Target, a bacterial glyoxalase-like domain-containing protein: MPSKRIQDTQQGLVVFAKNKRRVSAFYQLALDLKVEESASTHDLLRGHGYEIVVHAIPRKYAAEIKIAKPPVVREDTPFKPTFIVNDLEAVRTVANKTGGHLKPAEGAWRFRGCIVLDGWDPEGNVVQFKQQE

Starting design, a 94-residue minibinder: GNYLDKEKDSMYVLLPIFDLEFKDGRKKRQYADFIFLNPASVKKAGEEEQKIAVKSVKDFLKENPEIKEVKSISFEAKSFKNFDEIEDYIDKNQ

Backbone model:
Amino acid sequence: MPSKRIQDTQQGLVVFAKNKRRVSAFYQLALDLKVEESASTHDLLRGHGYEIVVHAIPRKYAAEIKIAKPPVVREDTPFKPTFIVNDLEAVRTVANKTGGHLKPAEGAWRFRGCIVLDGWDPEGNVVQFKQQE
Amino acid sequence: GNYLDKEKDSMYVLLPIFDLEFKDGRKKRQYADFIFLNPASVKKAGEEEQKIAVKSVKDFLKENPEIKEVKSISFEAKSFKNFDEIEDYIDKNQ
């Protein structure tokens, strides 16, 4: 049995964060990813066909950034990363514990065999989660 | 899996502690970046996450040139209700 196959589907994302640890926690726990590397500059998270790097914003720029609680949502960006998950309510629990957000279940919609909800990470970066039916 | 199970309000973390020696001879114990443990990792006492923490020392030293070396690493494994409790714990115990 071949044991060294590269995954057929691989999606990468780099997220720049003021609080690298908090943002890394959100993605690691929401997506059930393995921590492959952890340093003060970044975390490398892998699993389920994803590779996510959460990169600390360099300290000289990070000092001028303020993240509100709850964060100001960055809805005017042209990107919305999407992730497939097993359980949207488990994602909501992770969001609540890390300072992110998943929109209310009443607002969910169906798309191509998935139940879909939008949310944001602990620093207000918009994300979308899909649960296969 | 539901990593955050129903007892279940818990986030499980590995807390590495670096035993530092500075180039000027000072010594300090300091928490390093904590690493979250999924259920499989909890069953293995964070064995793989400990290796990640050990590998992180090289980058840590690059970023902290006043530090001569990390003399040893110890580990705490703890659970917390949420992320803020982790940071509060570290602040109180450092």

The site spans a target helix carrying Arg21, Arg22, Ala25 and Leu29, a stretch from Val35 to Ser40 that is largely strand, and a second helical patch at Thr93, Val94 and Lys97. It offers both positive charges and nonpolar surface. All structures and binding outcomes here come from computation on modelled complexes, not from measurement. Each round compares one change with the working design, the best so far.

Round 1. The binder's Glu87, in helix 3, hydrogen-bonds to target Asn19 and forms a salt bridge with Arg22. What does Glu87Asp do?

Prediction: The change is computed to be neutral, so Glu87 stays. In a shifted pose, Asp87 gives up Asn19 but pairs with target Arg22 and Lys69. Contacts elsewhere are both made and broken, and the gains may offset the losses.

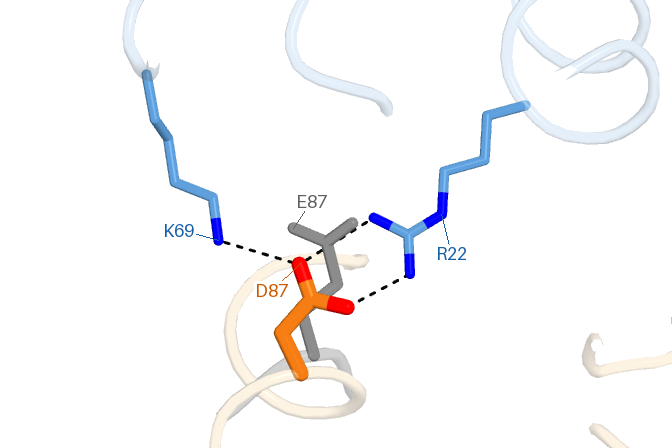
Glu87Asp beside target Arg22 and Lys69, with the old binder laid onto the new pose, the old side chain gray, the new one orange and target residues blue. These views use one predicted model apiece and draw its polar contacts as dashes; only those that persist from model to model count as bonds in the text.

Round 2. Asp9, in a binder loop, has a backbone hydrogen bond to target Lys97. How does Asp9Ala fare?

Prediction: It makes no clear computed difference and is not kept. Alanine forms the same bond, which probably explains the tolerance, since a backbone contact needs no particular side chain.

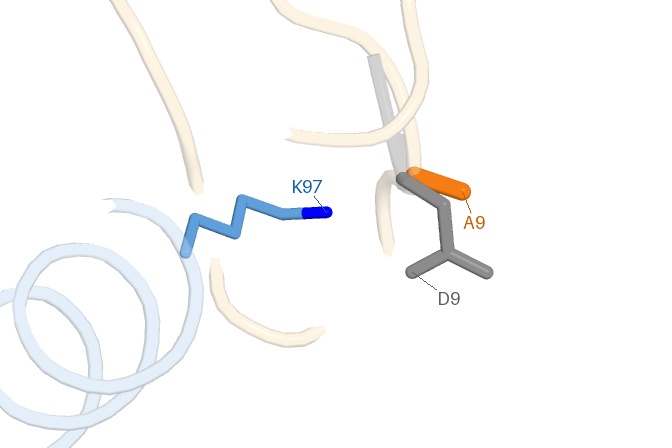
Asp9Ala with target Lys97.

Round 3. Ile52, in binder helix 2, rests against target Val35, Glu36 and Ser38. What follows from Ile52Arg?

Prediction: This is computed to be favorable, and Arg52 enters the working design. The pose shifts and arginine only grazes Val35, while binder Asp33 loses its salt bridge to target Arg21 and binder Phe36 its backbone bond to target Gln28. These contacts do not explain the gain. Possibly the branched isoleucine hindered a better seating.

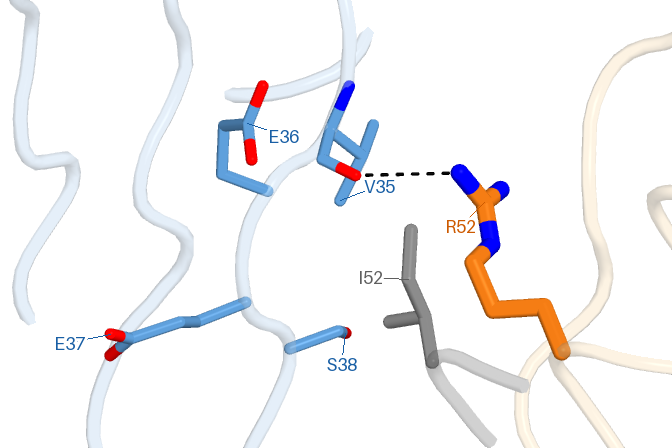
Ile52Arg beside target Val35 through Ser38.

Round 4. In the working design, Asp84 of helix 3 forms salt bridges with target Arg22 and Lys69. What happens with Asp84Tyr?

Prediction: Tyrosine is computed to be strongly unfavorable, and Asp84 remains. The variant cannot be placed reliably on the target, so its contacts are unknown. A bulky, uncharged ring is likely a poor substitute for a small acid facing positive side chains.

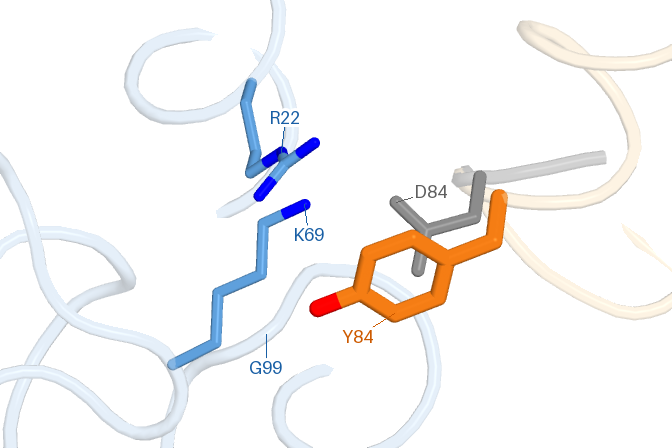
Asp84Tyr with target Arg22, Lys69 and Gly99.

Round 5. With Arg52 in place, binder Glu87 still engages target Asn19 and Arg22. How does Glu87Asp compare in this setting?

Prediction: Here it is computed to be unfavorable, and glutamate is retained. Asp87 again trades Asn19 for target Lys69 as the pose shifts, but now binder Asp84 loses its salt bridge to Arg22, and binder Phe83 leaves target Arg21. Despite new packing elsewhere, the shorter acid seems to unsettle its neighbors in this background. The same change can fare differently in closely related designs.

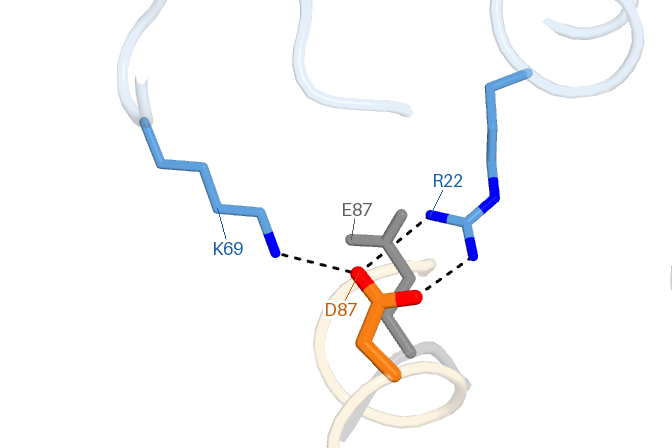
Glu87Asp with target Arg22 and Lys69, the old binder overlaid on the new pose.

Round 6. The binder's Arg52 lightly brushes target Val35. What is the effect of Arg52Met?

Prediction: The two are computed to be about equal, so Arg52 stays. Methionine makes similarly faint contact with Val35. Since it is uncharged, arginine's advantage over isoleucine probably does not come from charge.

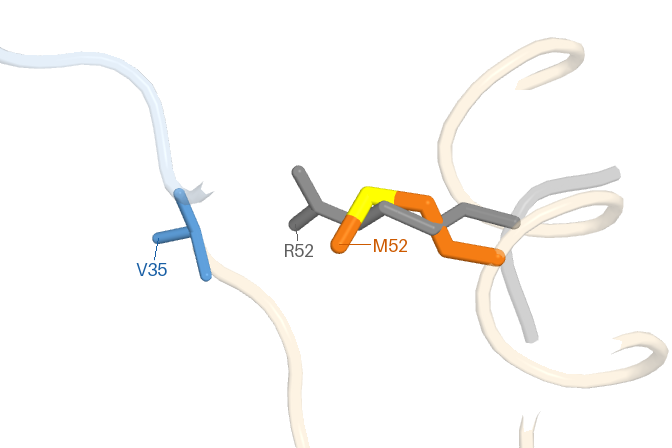
Arg52Met next to target Val35.

Round 7. Gly1, at the tip of the binder's N-terminal loop, has no lasting contact with the target. What does Gly1Ser do?

Prediction: Serine is computed to be favorable and is carried forward. It hydrogen-bonds to the backbone of target Leu29. Nearby, binder Asn2 settles against target Asp32, and binder Tyr3 against target Gln28 and Asp32. The small polar residue plausibly pins down a loose chain end and helps its neighbors pack.

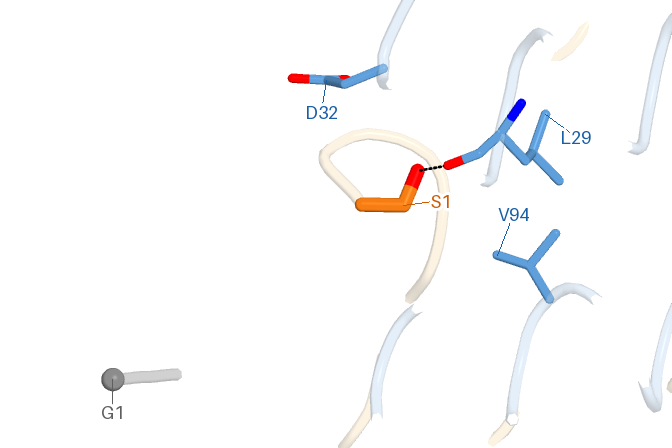
Gly1Ser with target Leu29, Asp32 and Val94, the old binder overlaid on the new pose.

Round 8. Phe36, in a binder loop, lies against Ala25 and Leu29 of the target helix. How does Phe36Pro fare?

Prediction: The change is computed to be highly unfavorable and is dropped. No trustworthy bound arrangement emerges. Proline removes the aromatic cover from a nonpolar patch and also constrains the backbone, and either effect could be responsible.

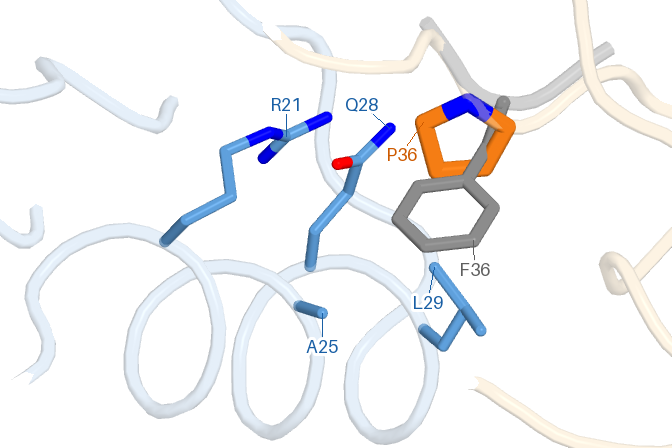
Phe36Pro laid onto the earlier design's pose, with target Arg21, Ala25, Gln28 and Leu29.

Round 9. Arg52 of the working design now leans on target Val35. What comes of Arg52Lys?

Prediction: The computed outcome is essentially unchanged, and arginine remains. Lysine just skims Val35. Arginine, methionine and lysine are all long, flexible and unbranched near the backbone, which suggests that shape separates them from isoleucine here.

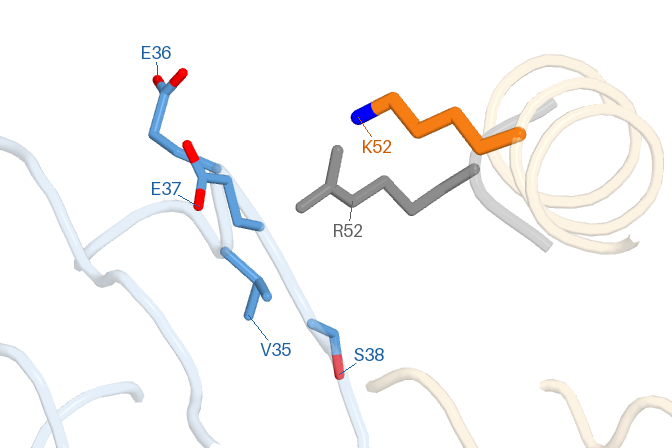
Arg52Lys alongside target Val35 through Ser38.

Round 10. The binder's loop residue Asp33 has only glancing contact with target Lys20 and Ser38. What does Asp33Asn do?

Prediction: It is computed to be neutral and is not adopted. Asn33 stays marginally in touch with Ser38. The acid has no steady salt bridge in this working design, so removing its charge probably costs little.

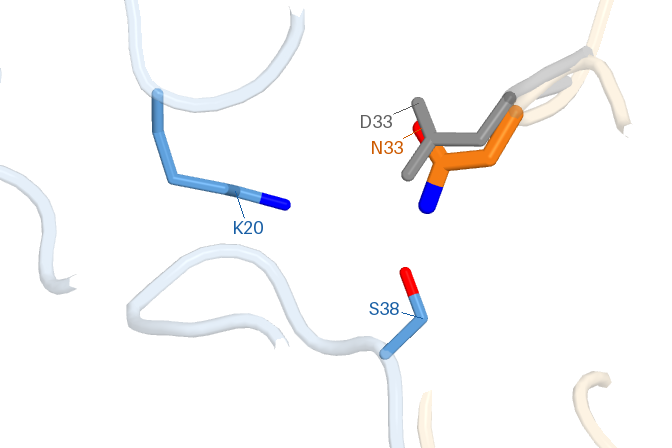
Asp33Asn with target Lys20 and Ser38.

Round 11. Lys81, in the loop before binder helix 3, makes a backbone hydrogen bond to target Lys97. How does the charge reversal Lys81Glu compare?

Prediction: The variant is computed to be on a par with the working design, which keeps Lys81. Glu81 preserves the backbone bond but forms no salt bridge with Lys97. As at position 9, the main chain appears to do the work.

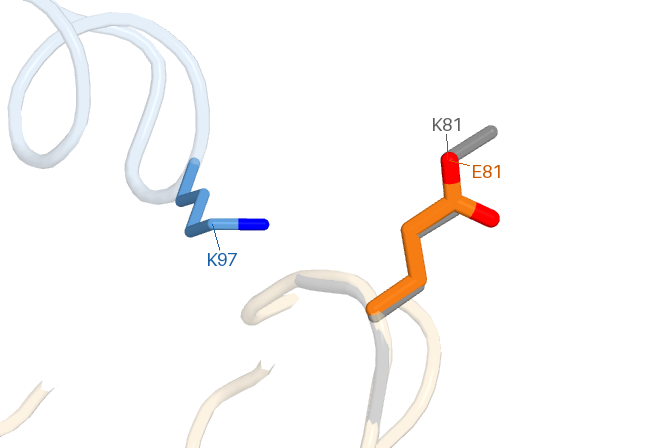
Lys81Glu near target Lys97.

Round 12. Binder Glu87 holds its hydrogen bond to target Asn19 and its salt bridge to Arg22. What happens with Glu87Tyr?

Prediction: This is computed to be unfavorable by a wide margin, so Glu87 stays. Tyrosine makes neither interaction and sits only loosely by target Asn19, Arg21 and Arg22. Taken with the aspartate rounds, this suggests that the negative charge matters most, with glutamate's reach helping in some settings.

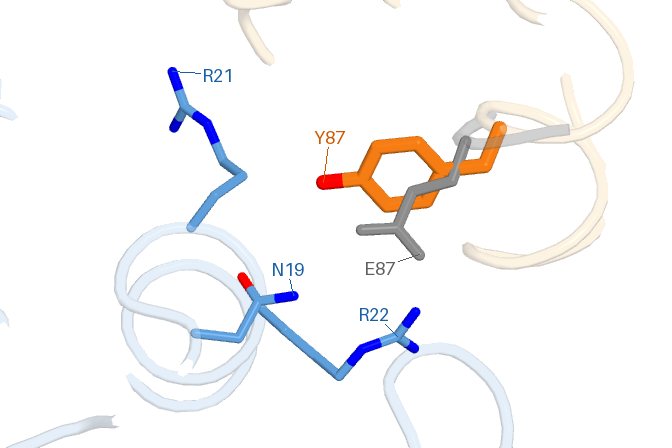
Glu87Tyr with target Asn19, Arg21 and Arg22.

Round 13. Leu4, in the binder's N-terminal loop, nestles against target Thr93, Val94 and Lys97. What is the effect of Leu4Val?

Prediction: Little difference is computed, and leucine is retained. The shorter valine reaches only Lys97, so the packing on Thr93 and Val94 seems to contribute little.

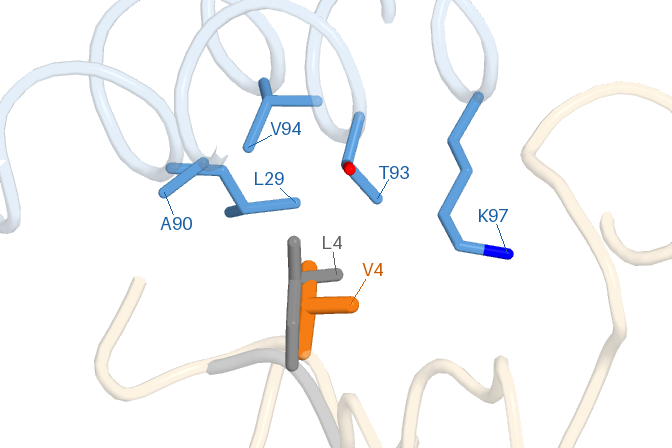
Leu4Val among target Leu29, Ala90, Thr93, Val94 and Lys97.

Round 14. Phe83, in binder helix 3, sits against target Arg21, Arg22 and Ala25, and its backbone hydrogen-bonds to that of Lys97. How does Phe83Leu fare?

Prediction: Leucine is computed to be neutral, leaving Phe83 in place. It keeps the backbone bond and the Arg22 contact, and exchanges Arg21 and Ala25 for target Thr98. A sizeable nonpolar side chain apparently suffices, aromatic or not.

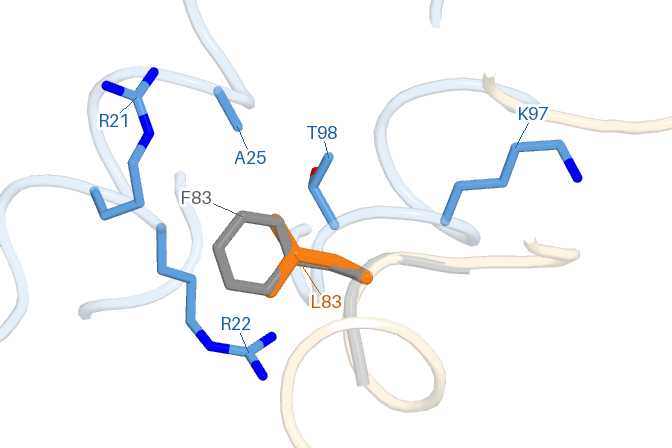
Phe83Leu with target Arg21, Arg22, Ala25, Lys97 and Thr98.

Round 15. Asn38, in a binder loop, makes no consistent contact with the target. What does Asn38Lys do?

Prediction: The change is computed to be favorable, and Lys38 joins the working design. It forms a salt bridge with target Asp32, while binder Tyr3 gains a hydrogen bond to target Gln28. Lysine likely supplies both the length and the positive charge to engage an acid that asparagine left unpaired.

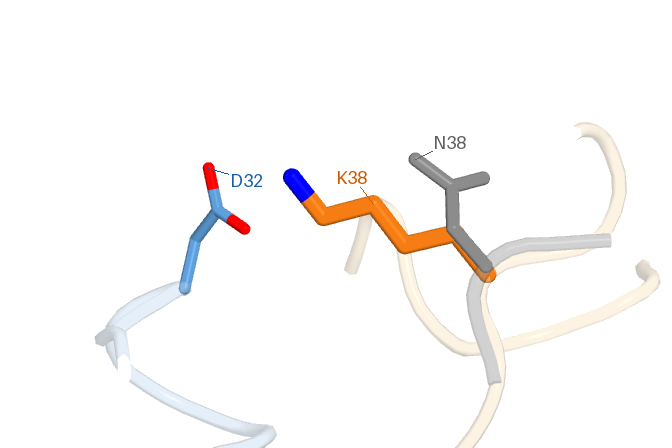
Asn38Lys with target Asp32.

Round 16. The binder's Ser1 hydrogen-bonds to the backbone of target Leu29. What follows from Ser1Trp?

Prediction: Tryptophan is computed to be unfavorable, so serine stays. The hydrogen bond disappears, the large ring scarcely meets Leu29, and binder Tyr3 no longer packs against target Gln28. This spot seems to reward a well-placed polar group more than bulk.

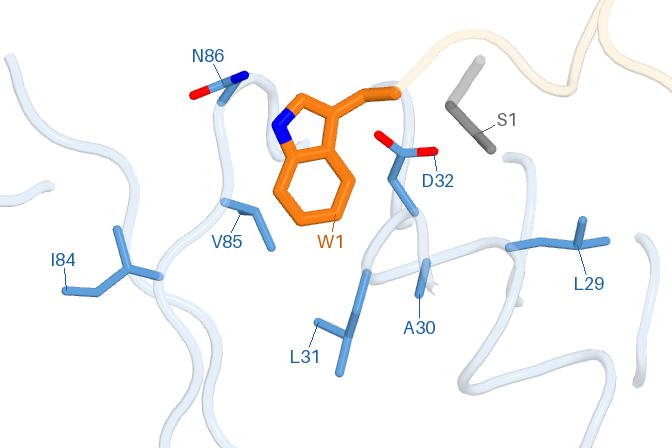
Ser1Trp with target Leu29 through Asp32 and Ile84 through Asn86.

The best design overall carries Gly1Ser/Asn38Lys/Ile52Arg. It is computed to be far more favorable than the start, and its interface is predicted with confidence.

Final design: SNYLDKEKDSMYVLLPIFDLEFKDGRKKRQYADFIFLKPASVKKAGEEEQKRAVKSVKDFLKENPEIKEVKSISFEAKSFKNFDEIEDYIDKNQ

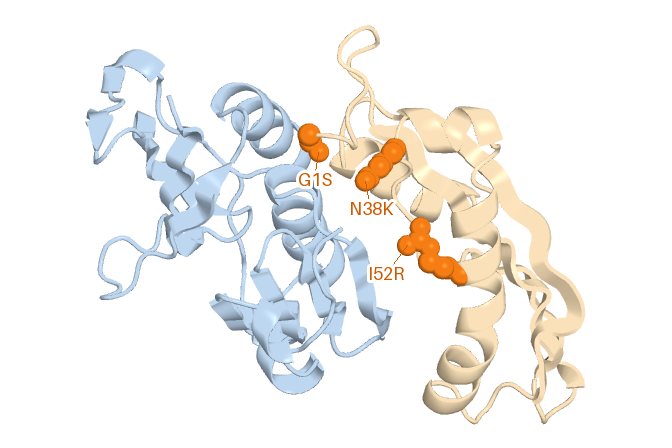
The whole final complex, with the target pale blue, the binder pale orange and the side chains that differ from the start as orange spheres.

Against this target, the predictions favor acids at binder positions 84 and 87, facing target Arg22, with glutamate at 87 to reach Asn19 as well. They favor Phe36 over the target's nonpolar Ala25 and Leu29, although only proline is compared with it. A small hydrogen-bonding residue at binder position 1 suits the backbone of target Leu29, and lysine at 38 suits target Asp32. Binder position 52 does best with a long, flexible side chain, positive or neutral.

The modelled interface is more permissive around target Lys97. Binder positions 9, 81 and 83 keep their backbone bonds to it when their side chains change, and positions 4 and 83 accept smaller nonpolar residues. The predictions argue against tyrosine at binder position 84 or 87 and proline at 36 above all, and also against tryptophan at 1, isoleucine at 52 and, once Arg52 is present, aspartate at 87.